# Nanobody substitutions against a DUF448 domain

How can a binder cover exposed hydrophobic side chains while accommodating the charges beside them? That is the problem posed by this site on a DUF448 domain-containing protein from Actinomycetota, where valines, prolines and a phenylalanine lie among arginine and glutamate. All structures and effects on binding here are computed predictions, not measurements.

Target: MAALVIRTCIGCRKRACAAQLVRVATVTRGGAMFAVPDVARRLPGRGAWLHSDLSCLALAERRRVFGRALGCIGPIDIGPIQEHYATQHVVTQHG

Starting nanobody: QVQLQESGGGLVQAGGSLRLSCAASGSIRDVLMATWYRQAPGKQREWVATMVRDGTTRYASSVEGRFTLSRDNAKNTVYLQMNSLKPEDTAVYYCNLLSLKGSYWGQGTQVTVSS

A model of the two together, with the target as the first chain:
């Protein structure tokens, strides 16, 4: 039996199996910090977890939680996460 | 698994131009970021330029206005056009592609700019 890993979604704050969540990690390029989807779960650093539901992304954006959740001081560009959600699905609620 | 092949390096006189290519073995439409780095002997690796998936580009101040990053999704290739080259641009240039499946590096291509 595979071990279950439980994480808290940074959008809705509900706990879920990590397999049901998108891992968000940081990448630095030229001094700029980006929040990126880490689908392969291979990027280093403190990650954050988010339901694949657009409503959870919207909550995380509105509450501006990405920086603190990822352990970043200063601005973080969430464009890559926004684009990932826009290209993957249109969902108004997670199940 | 994506494999990268860099090419286009060589010896060029100051003021000249080169175009570096980073050819991927698979589709690059899902690449989140394409980045060029360079490293001169005995120095730390230096960030040169990054293209985010939406086409937005950022450049190091030392190359801005001289280098242009672009991509051709049909050929699965990212390009770095280098104009007005200077001796201080001499380095091994590395391409990095960050995709949904992971981060991939090429082997590097040597650029040598003579005065």
């Amino acid at each position: 039996m595979a071990a279950l890993v439980i994480r808290t979604c940074i959008g809705c704050r509900k706990r879920a199996c990590a397999a049901q969540l998108v891992r968000v990690a940081t990448v630095t390029r030229g001094g700029a910090m980006f929040a990126v989807p880490d689908v392969a779960r291979r990027l280093p650093g403190r990650g954050a977890w988010l339901h694949s539901d657009l409503s959870c992304l919207a909550l995380a954006e509105r509450r501006r939680v990405f920086g603190r959740a990822l352990g970043c001081i200063g601005p973080i560009d969430i464009g890559p996460i926004q684009e990932h959600y826009a290209t993957q699905h249109v969902v108004t609620q997670h199940g | 698994q994506v494999q990268l092949q860099e090419s286009g390096g060589g010896l060029v006189q100051a003021g000249g131009s080169l175009r570096l290519s980073c050819a991927a073995s698979g589709s690059i439409r899902d690449v989140l970021m394409a980045t060029w780095y360079r490293q001169a002997p005995g120095k730390q690796r230096e960030w040169v330029a990054t293209m985010v998936r939406d086409g937005t580009t950022r450049y190091a101040s030392s190359v801005e206005g001289r280098f242009t990053l672009s991509r051709d999704n049909a050929k699965n290739t990212v390009y770095l056009q280098m104009n007005s080259l200077k001796p201080e641009d001499t380095a091994v240039y590395y391409c990095n592609l960050l995709s949904l499946k992971g981060s991939y590096w090429g082997q590097g291509t040597q650029v040598t700019v003579s005065s």

Numbering runs sequentially along each chain, without an antibody scheme. Substitutions are always in the binder, and each variant is built on and compared with the incumbent, the best design so far.

## Variant 1: Arg53Gly/Leu98Tyr/Lys101Arg

What follows from one CDR2 and two CDR3 substitutions?

Prediction: Affinity decreases, and no reliable pose emerges. Originally, Arg53 packs against target Glu83, Leu98 meets target Val27 and Val36, and Lys101 grazes the surface. The substitution responsible cannot be singled out.

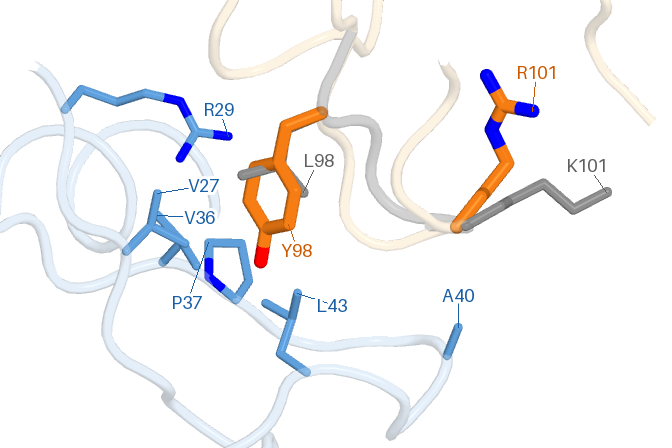
Leu98Tyr/Lys101Arg overlaid on the incumbent's pose near target Val27, Val36 and Ala40, with old side chains gray, new ones orange and target residues blue. In every panel, a dashed line is a polar contact in that particular model; the text goes by what most predictions agree on, which may be fewer bonds.

## Variant 2: Leu98Ile

Can an isomer replace this CDR3 leucine?

Prediction: Affinity is lower, with the pose uncertain. Isoleucine is just as hydrophobic but branches nearer the backbone, which may spoil the fit against target Val27 and Val36.

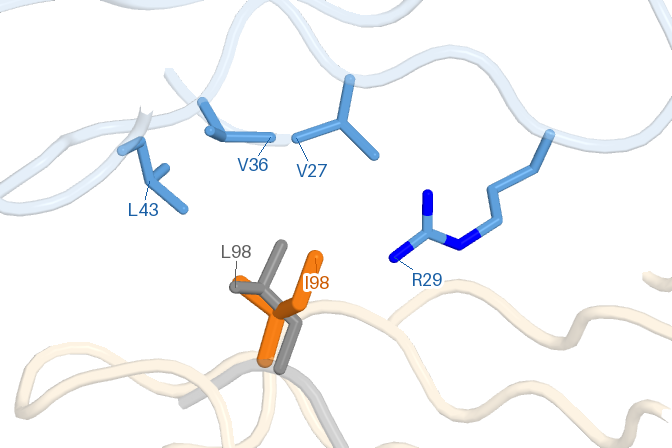
Leu98Ile beside target Val27 and Val36.

## Variant 3: Leu32Ile/Thr35Tyr/Leu98Glu

What if two CDR1 substitutions accompany an acid in CDR3?

Prediction: Affinity decreases, and the model cannot place the binder confidently. The incumbent's Leu32 touches target Pro37, and its Thr35 hydrogen-bonds to target Arg29. Crowding that arginine or bringing an acid against the target's valines could each be costly.

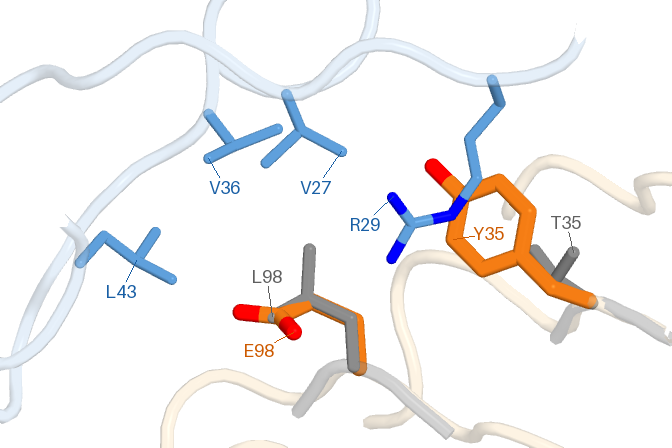
Thr35Tyr/Leu98Glu overlaid on the incumbent's pose near target Val27, Arg29 and Val36.

## Variant 4: Asn96Tyr

How does an aromatic ring fare at the base of CDR3?

Prediction: Affinity is lower, without a dependable pose. Asn96 hydrogen-bonds to target Arg29, and the bulkier tyrosine probably cannot reproduce that geometry.

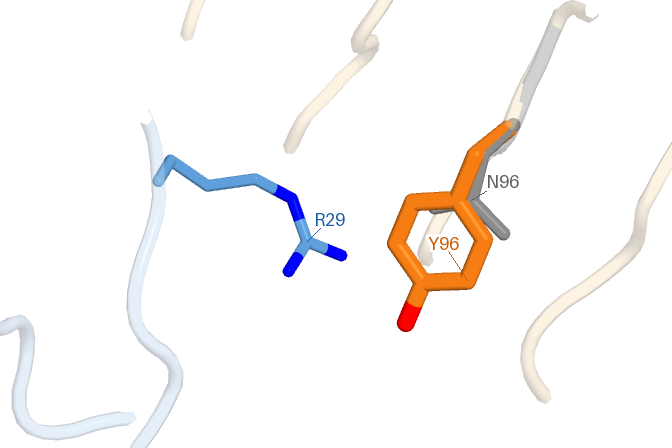
Asn96Tyr overlaid on the incumbent's pose beside target Arg29.

## Variant 5: Leu32Ile/Thr35Gly/Leu98Ile

What do two isoleucines and a glycine do across CDR1 and CDR3?

Prediction: Affinity decreases, and the binding mode is unresolved. Glycine lacks the hydroxyl that Thr35 offers target Arg29, but Leu98Ile is unfavorable alone and could suffice as an explanation.

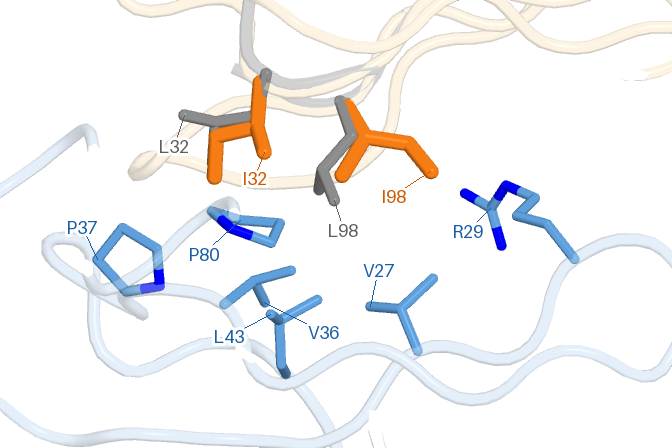
Leu32Ile/Leu98Ile overlaid on the incumbent's pose near target Val27, Val36 and Pro37.

## Variant 6: Thr35Glu/Leu100Val

What happens with an acid in CDR1 and a shorter side chain in CDR3?

Prediction: Affinity is lower, and the placement is doubtful. Thr35 adjoins target Arg29, while Leu100 covers target Pro37, Val39 and His84. Glutamate could in principle pair with the arginine, but its effect is inseparable from the valine's.

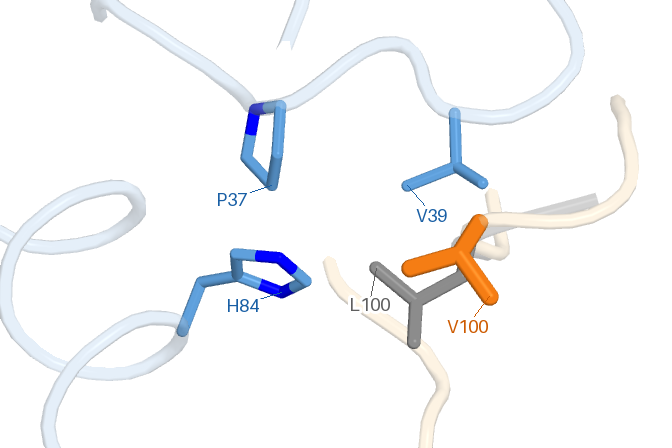
Leu100Val beside target Pro37, Val39 and His84.

## Variant 7: Val52Ile/Leu98Tyr/Leu100Ala

What comes of redistributing bulk across CDR2 and CDR3?

Prediction: Affinity increases greatly, making this the incumbent. Ile52 keeps valine's contact with target Phe34 and adds Gly79 and Pro80. Tyr98 trades target Val27 for Leu43, retains Val36 and hydrogen-bonds to the Pro37 backbone. Ala100 gives up target His84 but forms a backbone-to-backbone hydrogen bond with Val39, while binder Leu32 gains target Glu83 and His84.

The smaller alanine may let the loop settle closer. Tyr98 also appears in variant 1, so the credit belongs to the combination.

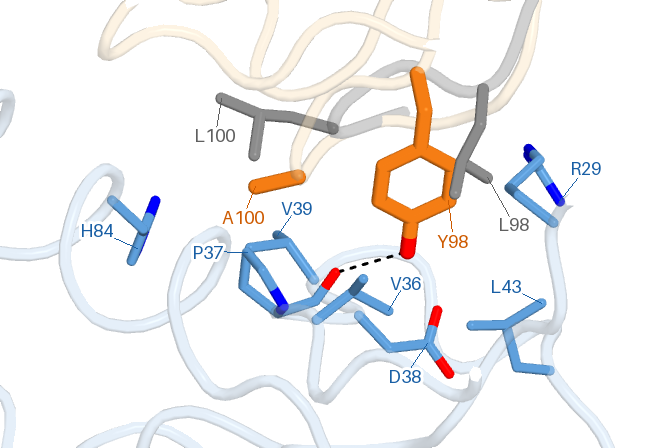
Leu98Tyr/Leu100Ala near target Val36, Pro37, Val39 and Leu43.

## Variant 8: Asn96Glu/Lys101Arg/Ser103Phe

How does CDR3 respond to an acid, an arginine and a ring?

Prediction: Affinity is higher, and all three carry forward. Glu96 turns a hydrogen bond to target Arg29 into a salt bridge. Arg101 packs against target Val39, and Phe103 covers target Val27 and Arg29, where serine had no steady contact. Binder Tyr37, in the framework, replaces Thr35 as a hydrogen-bond partner of that arginine. Charge pairing and added burial plausibly both contribute.

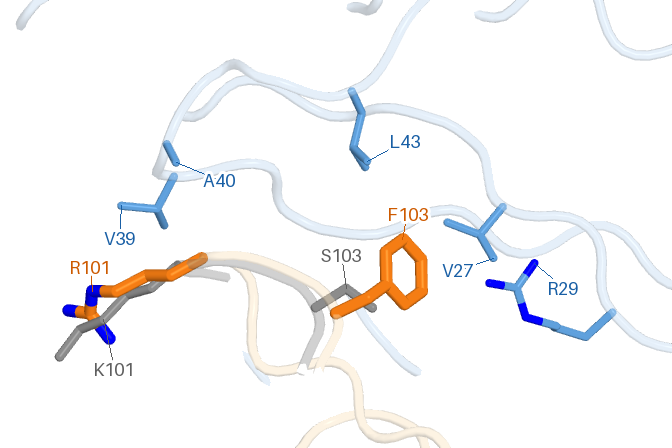
Lys101Arg/Ser103Phe near target Val27, Arg29 and Val39.

## Variant 9: Ser99Asn

Does exchanging small polar residues in CDR3 matter?

Prediction: Affinity increases, so Asn99 joins the incumbent. Neither residue touches the target consistently, leaving the gain unexplained by contacts.

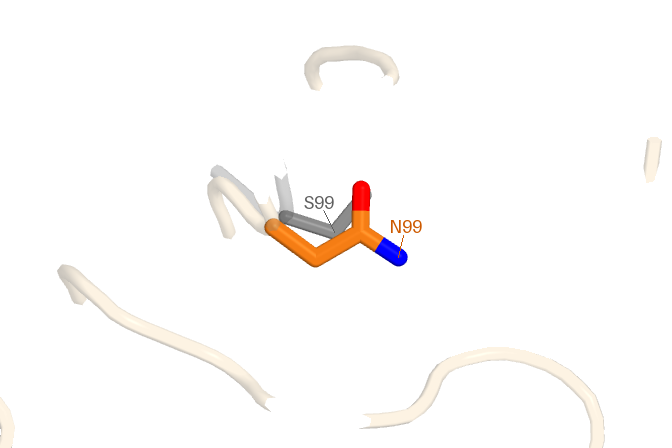
Ser99Asn, with no target residue close enough to draw.

## Variant 10: Ile52Met

How does an unbranched hydrophobe fare in CDR2?

Prediction: Affinity is lower. Methionine retains target Phe34 but loses Gly79 and Pro80, and binder Leu32 loses target Glu83 and His84. A flexible chain seems less able to hold strand and helix together.

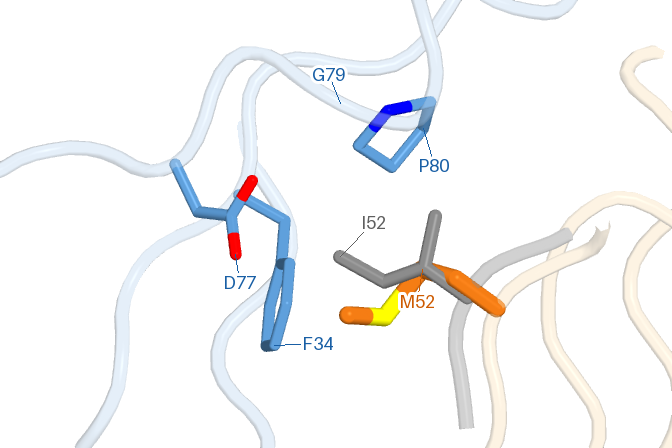
Ile52Met near target Phe34, Gly79 and Pro80.

## Variant 11: Leu32Ile

What does moving a branch point do in CDR1?

Prediction: Affinity decreases. Isoleucine keeps target Pro37 but exchanges Glu83 and His84 for Pro80, which binder Met33 stops touching. Leucine's shape apparently reaches further along the helix.

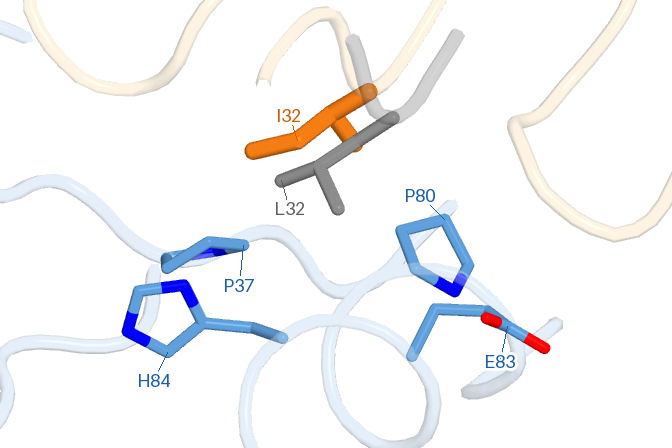
Leu32Ile among target Pro37, Pro80, Glu83 and His84.

## Variant 12: Leu32Ser/Asp54Glu/Tyr98Leu

What results from this substitution in each of the three CDRs?

Prediction: Affinity is much lower. Ser32 touches only target Pro80, Glu54 disengages from target Glu83, and Leu98 keeps target Val36 but loses Leu43 and the Pro37 hydrogen bond. A new salt bridge from binder Arg71 to target Glu83 evidently does not compensate.

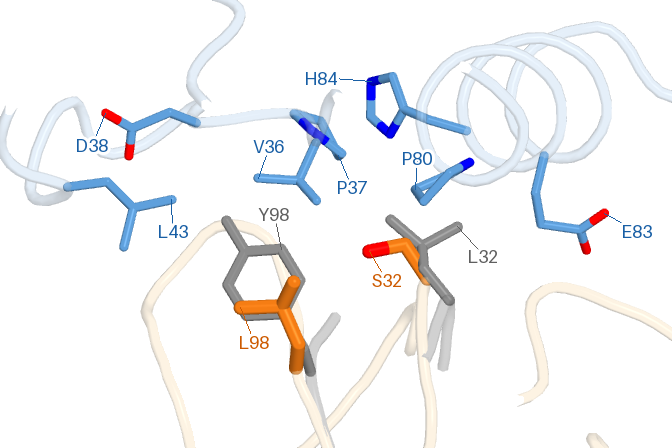
Leu32Ser/Tyr98Leu near target Val36, Pro37, Pro80 and His84.

## Variant 13: Asp30His/Thr50Glu/Arg53Lys

What if CDR1 gains a histidine while CDR2 gains an acid and a lysine?

Prediction: Affinity decreases sharply, with no trustworthy pose. In the incumbent, Asp30 grazes target Gln88, Thr50 packs against target Arg29, and Arg53 against target Glu83. This variant alone cannot separate the three effects.

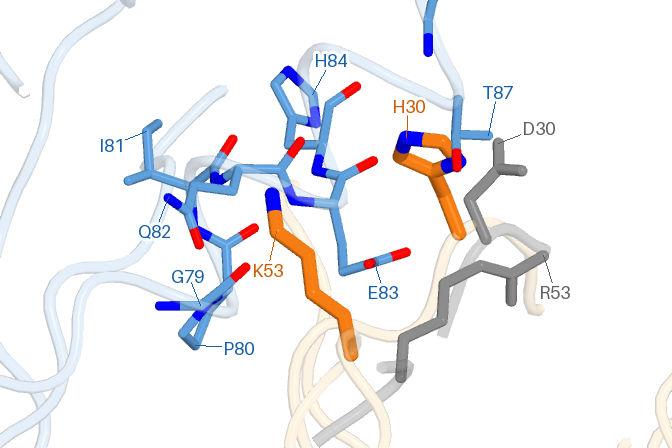
Asp30His/Arg53Lys overlaid on the incumbent's pose near target Glu83, Thr87 and Gln88.

## Variant 14: Asp30His/Arg53Lys

How do those two behave with Thr50 retained?

Prediction: Affinity is essentially unchanged, and the incumbent stays. His30 reaches target Thr87, while Lys53 keeps target Glu83 and hydrogen-bonds to Thr87. The comparison implicates Thr50Glu in the preceding loss: despite the nearby arginine, glutamate may be too large or too buried there.

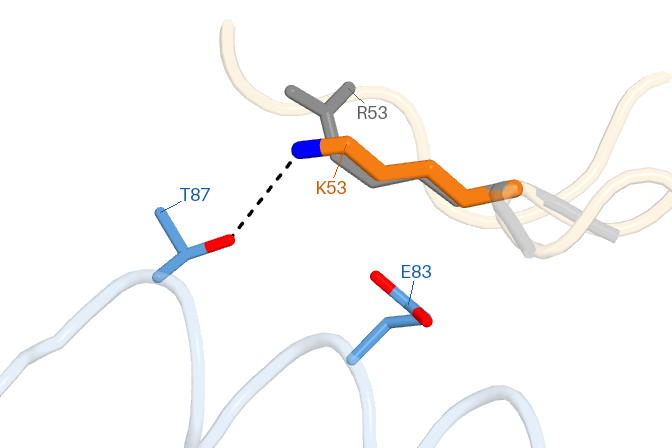
Arg53Lys beside target Glu83 and Thr87.

## Variant 15: Asp54Asn/Thr56Val/Tyr98Lys

What follows from two less polar CDR2 residues and a CDR3 lysine?

Prediction: Affinity holds about level, so none is adopted. Asn54 removes a like charge beside target Glu83, and Val56, like threonine, only brushes target Asp77. Lys98 loses target Leu43 but preserves the Val36 contact and Pro37 hydrogen bond, which therefore need no ring. Gains and losses may cancel.

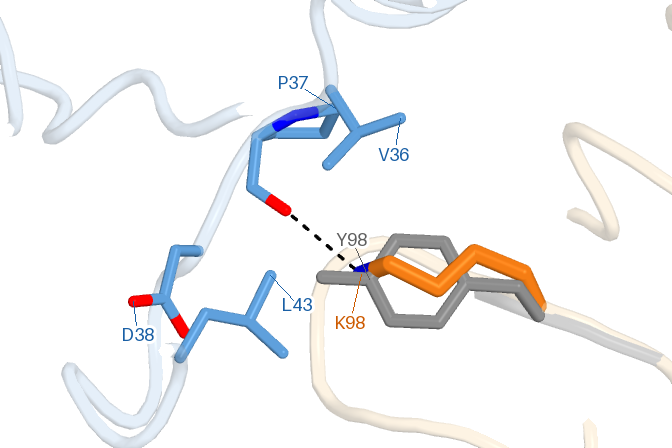
Tyr98Lys near target Val36, Pro37 and Leu43.

## Variant 16: Asp30Ile/Asp54Asn

What is the effect of replacing an aspartate in both CDR1 and CDR2?

Prediction: Affinity is higher, giving a new incumbent. Ile30 packs against target Thr87, whereas aspartate only skimmed Gln88. Asn54 stays against target Glu83, presumably with less repulsion. Neither is tested alone, so their shares are unknown.

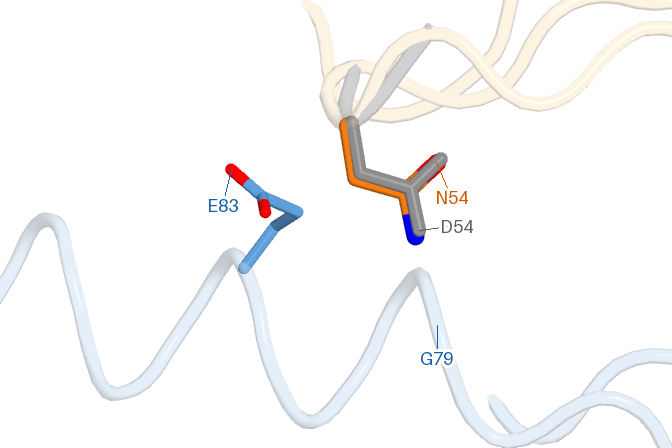
Asp54Asn near target Gly79 and Glu83.

## Variant 17: Ile30Leu/Ile52Pro/Glu96Arg

How does a leucine, proline and arginine combination fare across the CDRs?

Prediction: Affinity is far lower, and the pose becomes unreliable. Arg96 replaces the salt-bridge partner of target Arg29 with a like charge, and proline may distort the loop facing target Phe34 and Pro80. Either could mask leucine's effect near target Thr87.

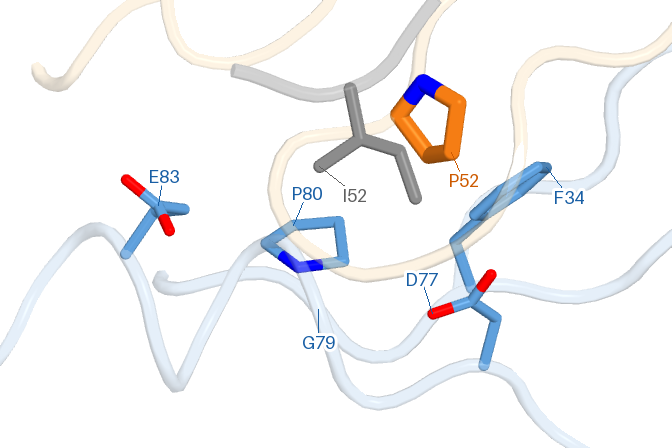
Ile52Pro overlaid on the incumbent's pose near target Phe34, Gly79 and Pro80.

## Variant 18: Leu32Gln

Can an amide replace the CDR1 leucine?

Prediction: Affinity decreases. Glutamine keeps target Pro37 but loses Glu83 and His84, and binder Arg53 loses target Thr87. Polar neighbors notwithstanding, this position seems to need leucine's packing.

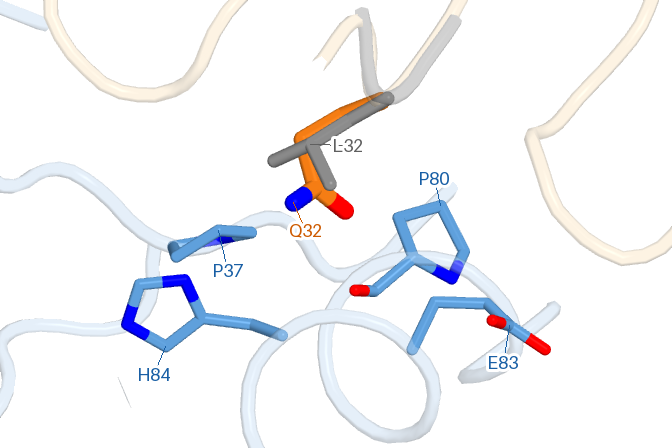
Leu32Gln among target Pro37, Glu83 and His84.

## Variant 19: Ile52Leu/Arg58Lys

What do two conservative CDR2 substitutions do?

Prediction: Affinity is much the same, and the incumbent remains. Leu52 keeps target Phe34 and Pro80 but loses Gly79, while Lys58 retains target Ala32 and adds Phe34. The similar chemistry appears to preserve most of the packing.

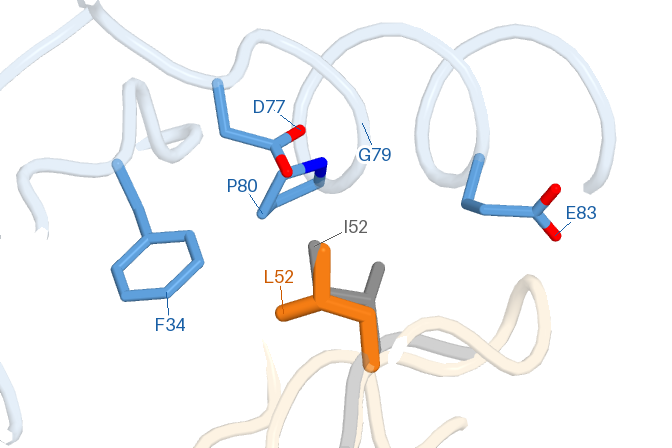
Ile52Leu near target Phe34, Gly79 and Pro80.

## The resulting design

Variant 16 is the best overall, with a confidently modelled interface and far higher predicted affinity than the start. It carries Asp30Ile/Val52Ile/Asp54Asn/Asn96Glu/Leu98Tyr/Ser99Asn/Leu100Ala/Lys101Arg/Ser103Phe.

Final nanobody: QVQLQESGGGLVQAGGSLRLSCAASGSIRIVLMATWYRQAPGKQREWVATMIRNGTTRYASSVEGRFTLSRDNAKNTVYLQMNSLKPEDTAVYYCELYNARGFYWGQGTQVTVSS

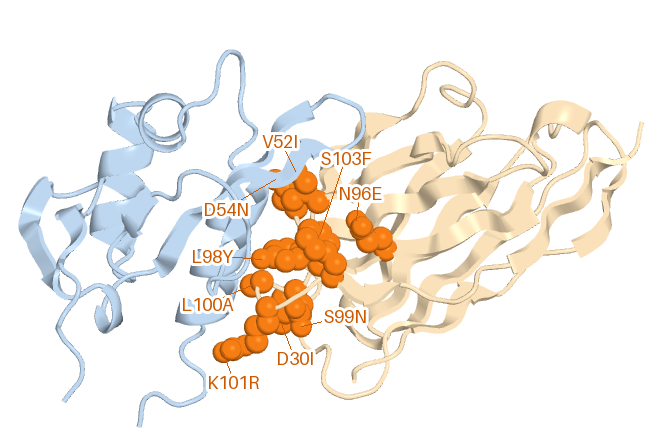
The final complex, with the target pale blue, the binder pale orange and side chains that differ from the start as orange spheres.

## What this target wants from a binder

Around target Arg29, the predictions favor binder Glu96 for a salt bridge, Tyr37 for a hydrogen bond and Phe103 for cover, with threonines retained at 35 and 50. Along target Val36 to Val39, they favor a long, hydrogen-bonding side chain at binder position 98, a small Ala100 and a packing Arg101, although these gains arise in combinations. Asn99 helps without a steady contact.

Toward the target's helix, the favored binder residues are Leu32 against Pro37, Glu83 and His84, and a branched hydrophobe at 52 spanning Phe34 and Pro80. Binder Ile30, neutral Asn54 and a basic residue at 53 suit the surface around target Glu83 and Thr87.

The predictions argue against isoleucine or glutamine at binder position 32, methionine at 52, tyrosine at 96, isoleucine at 98 and glutamate at 50, and probably against like charges facing target Arg29 or Glu83.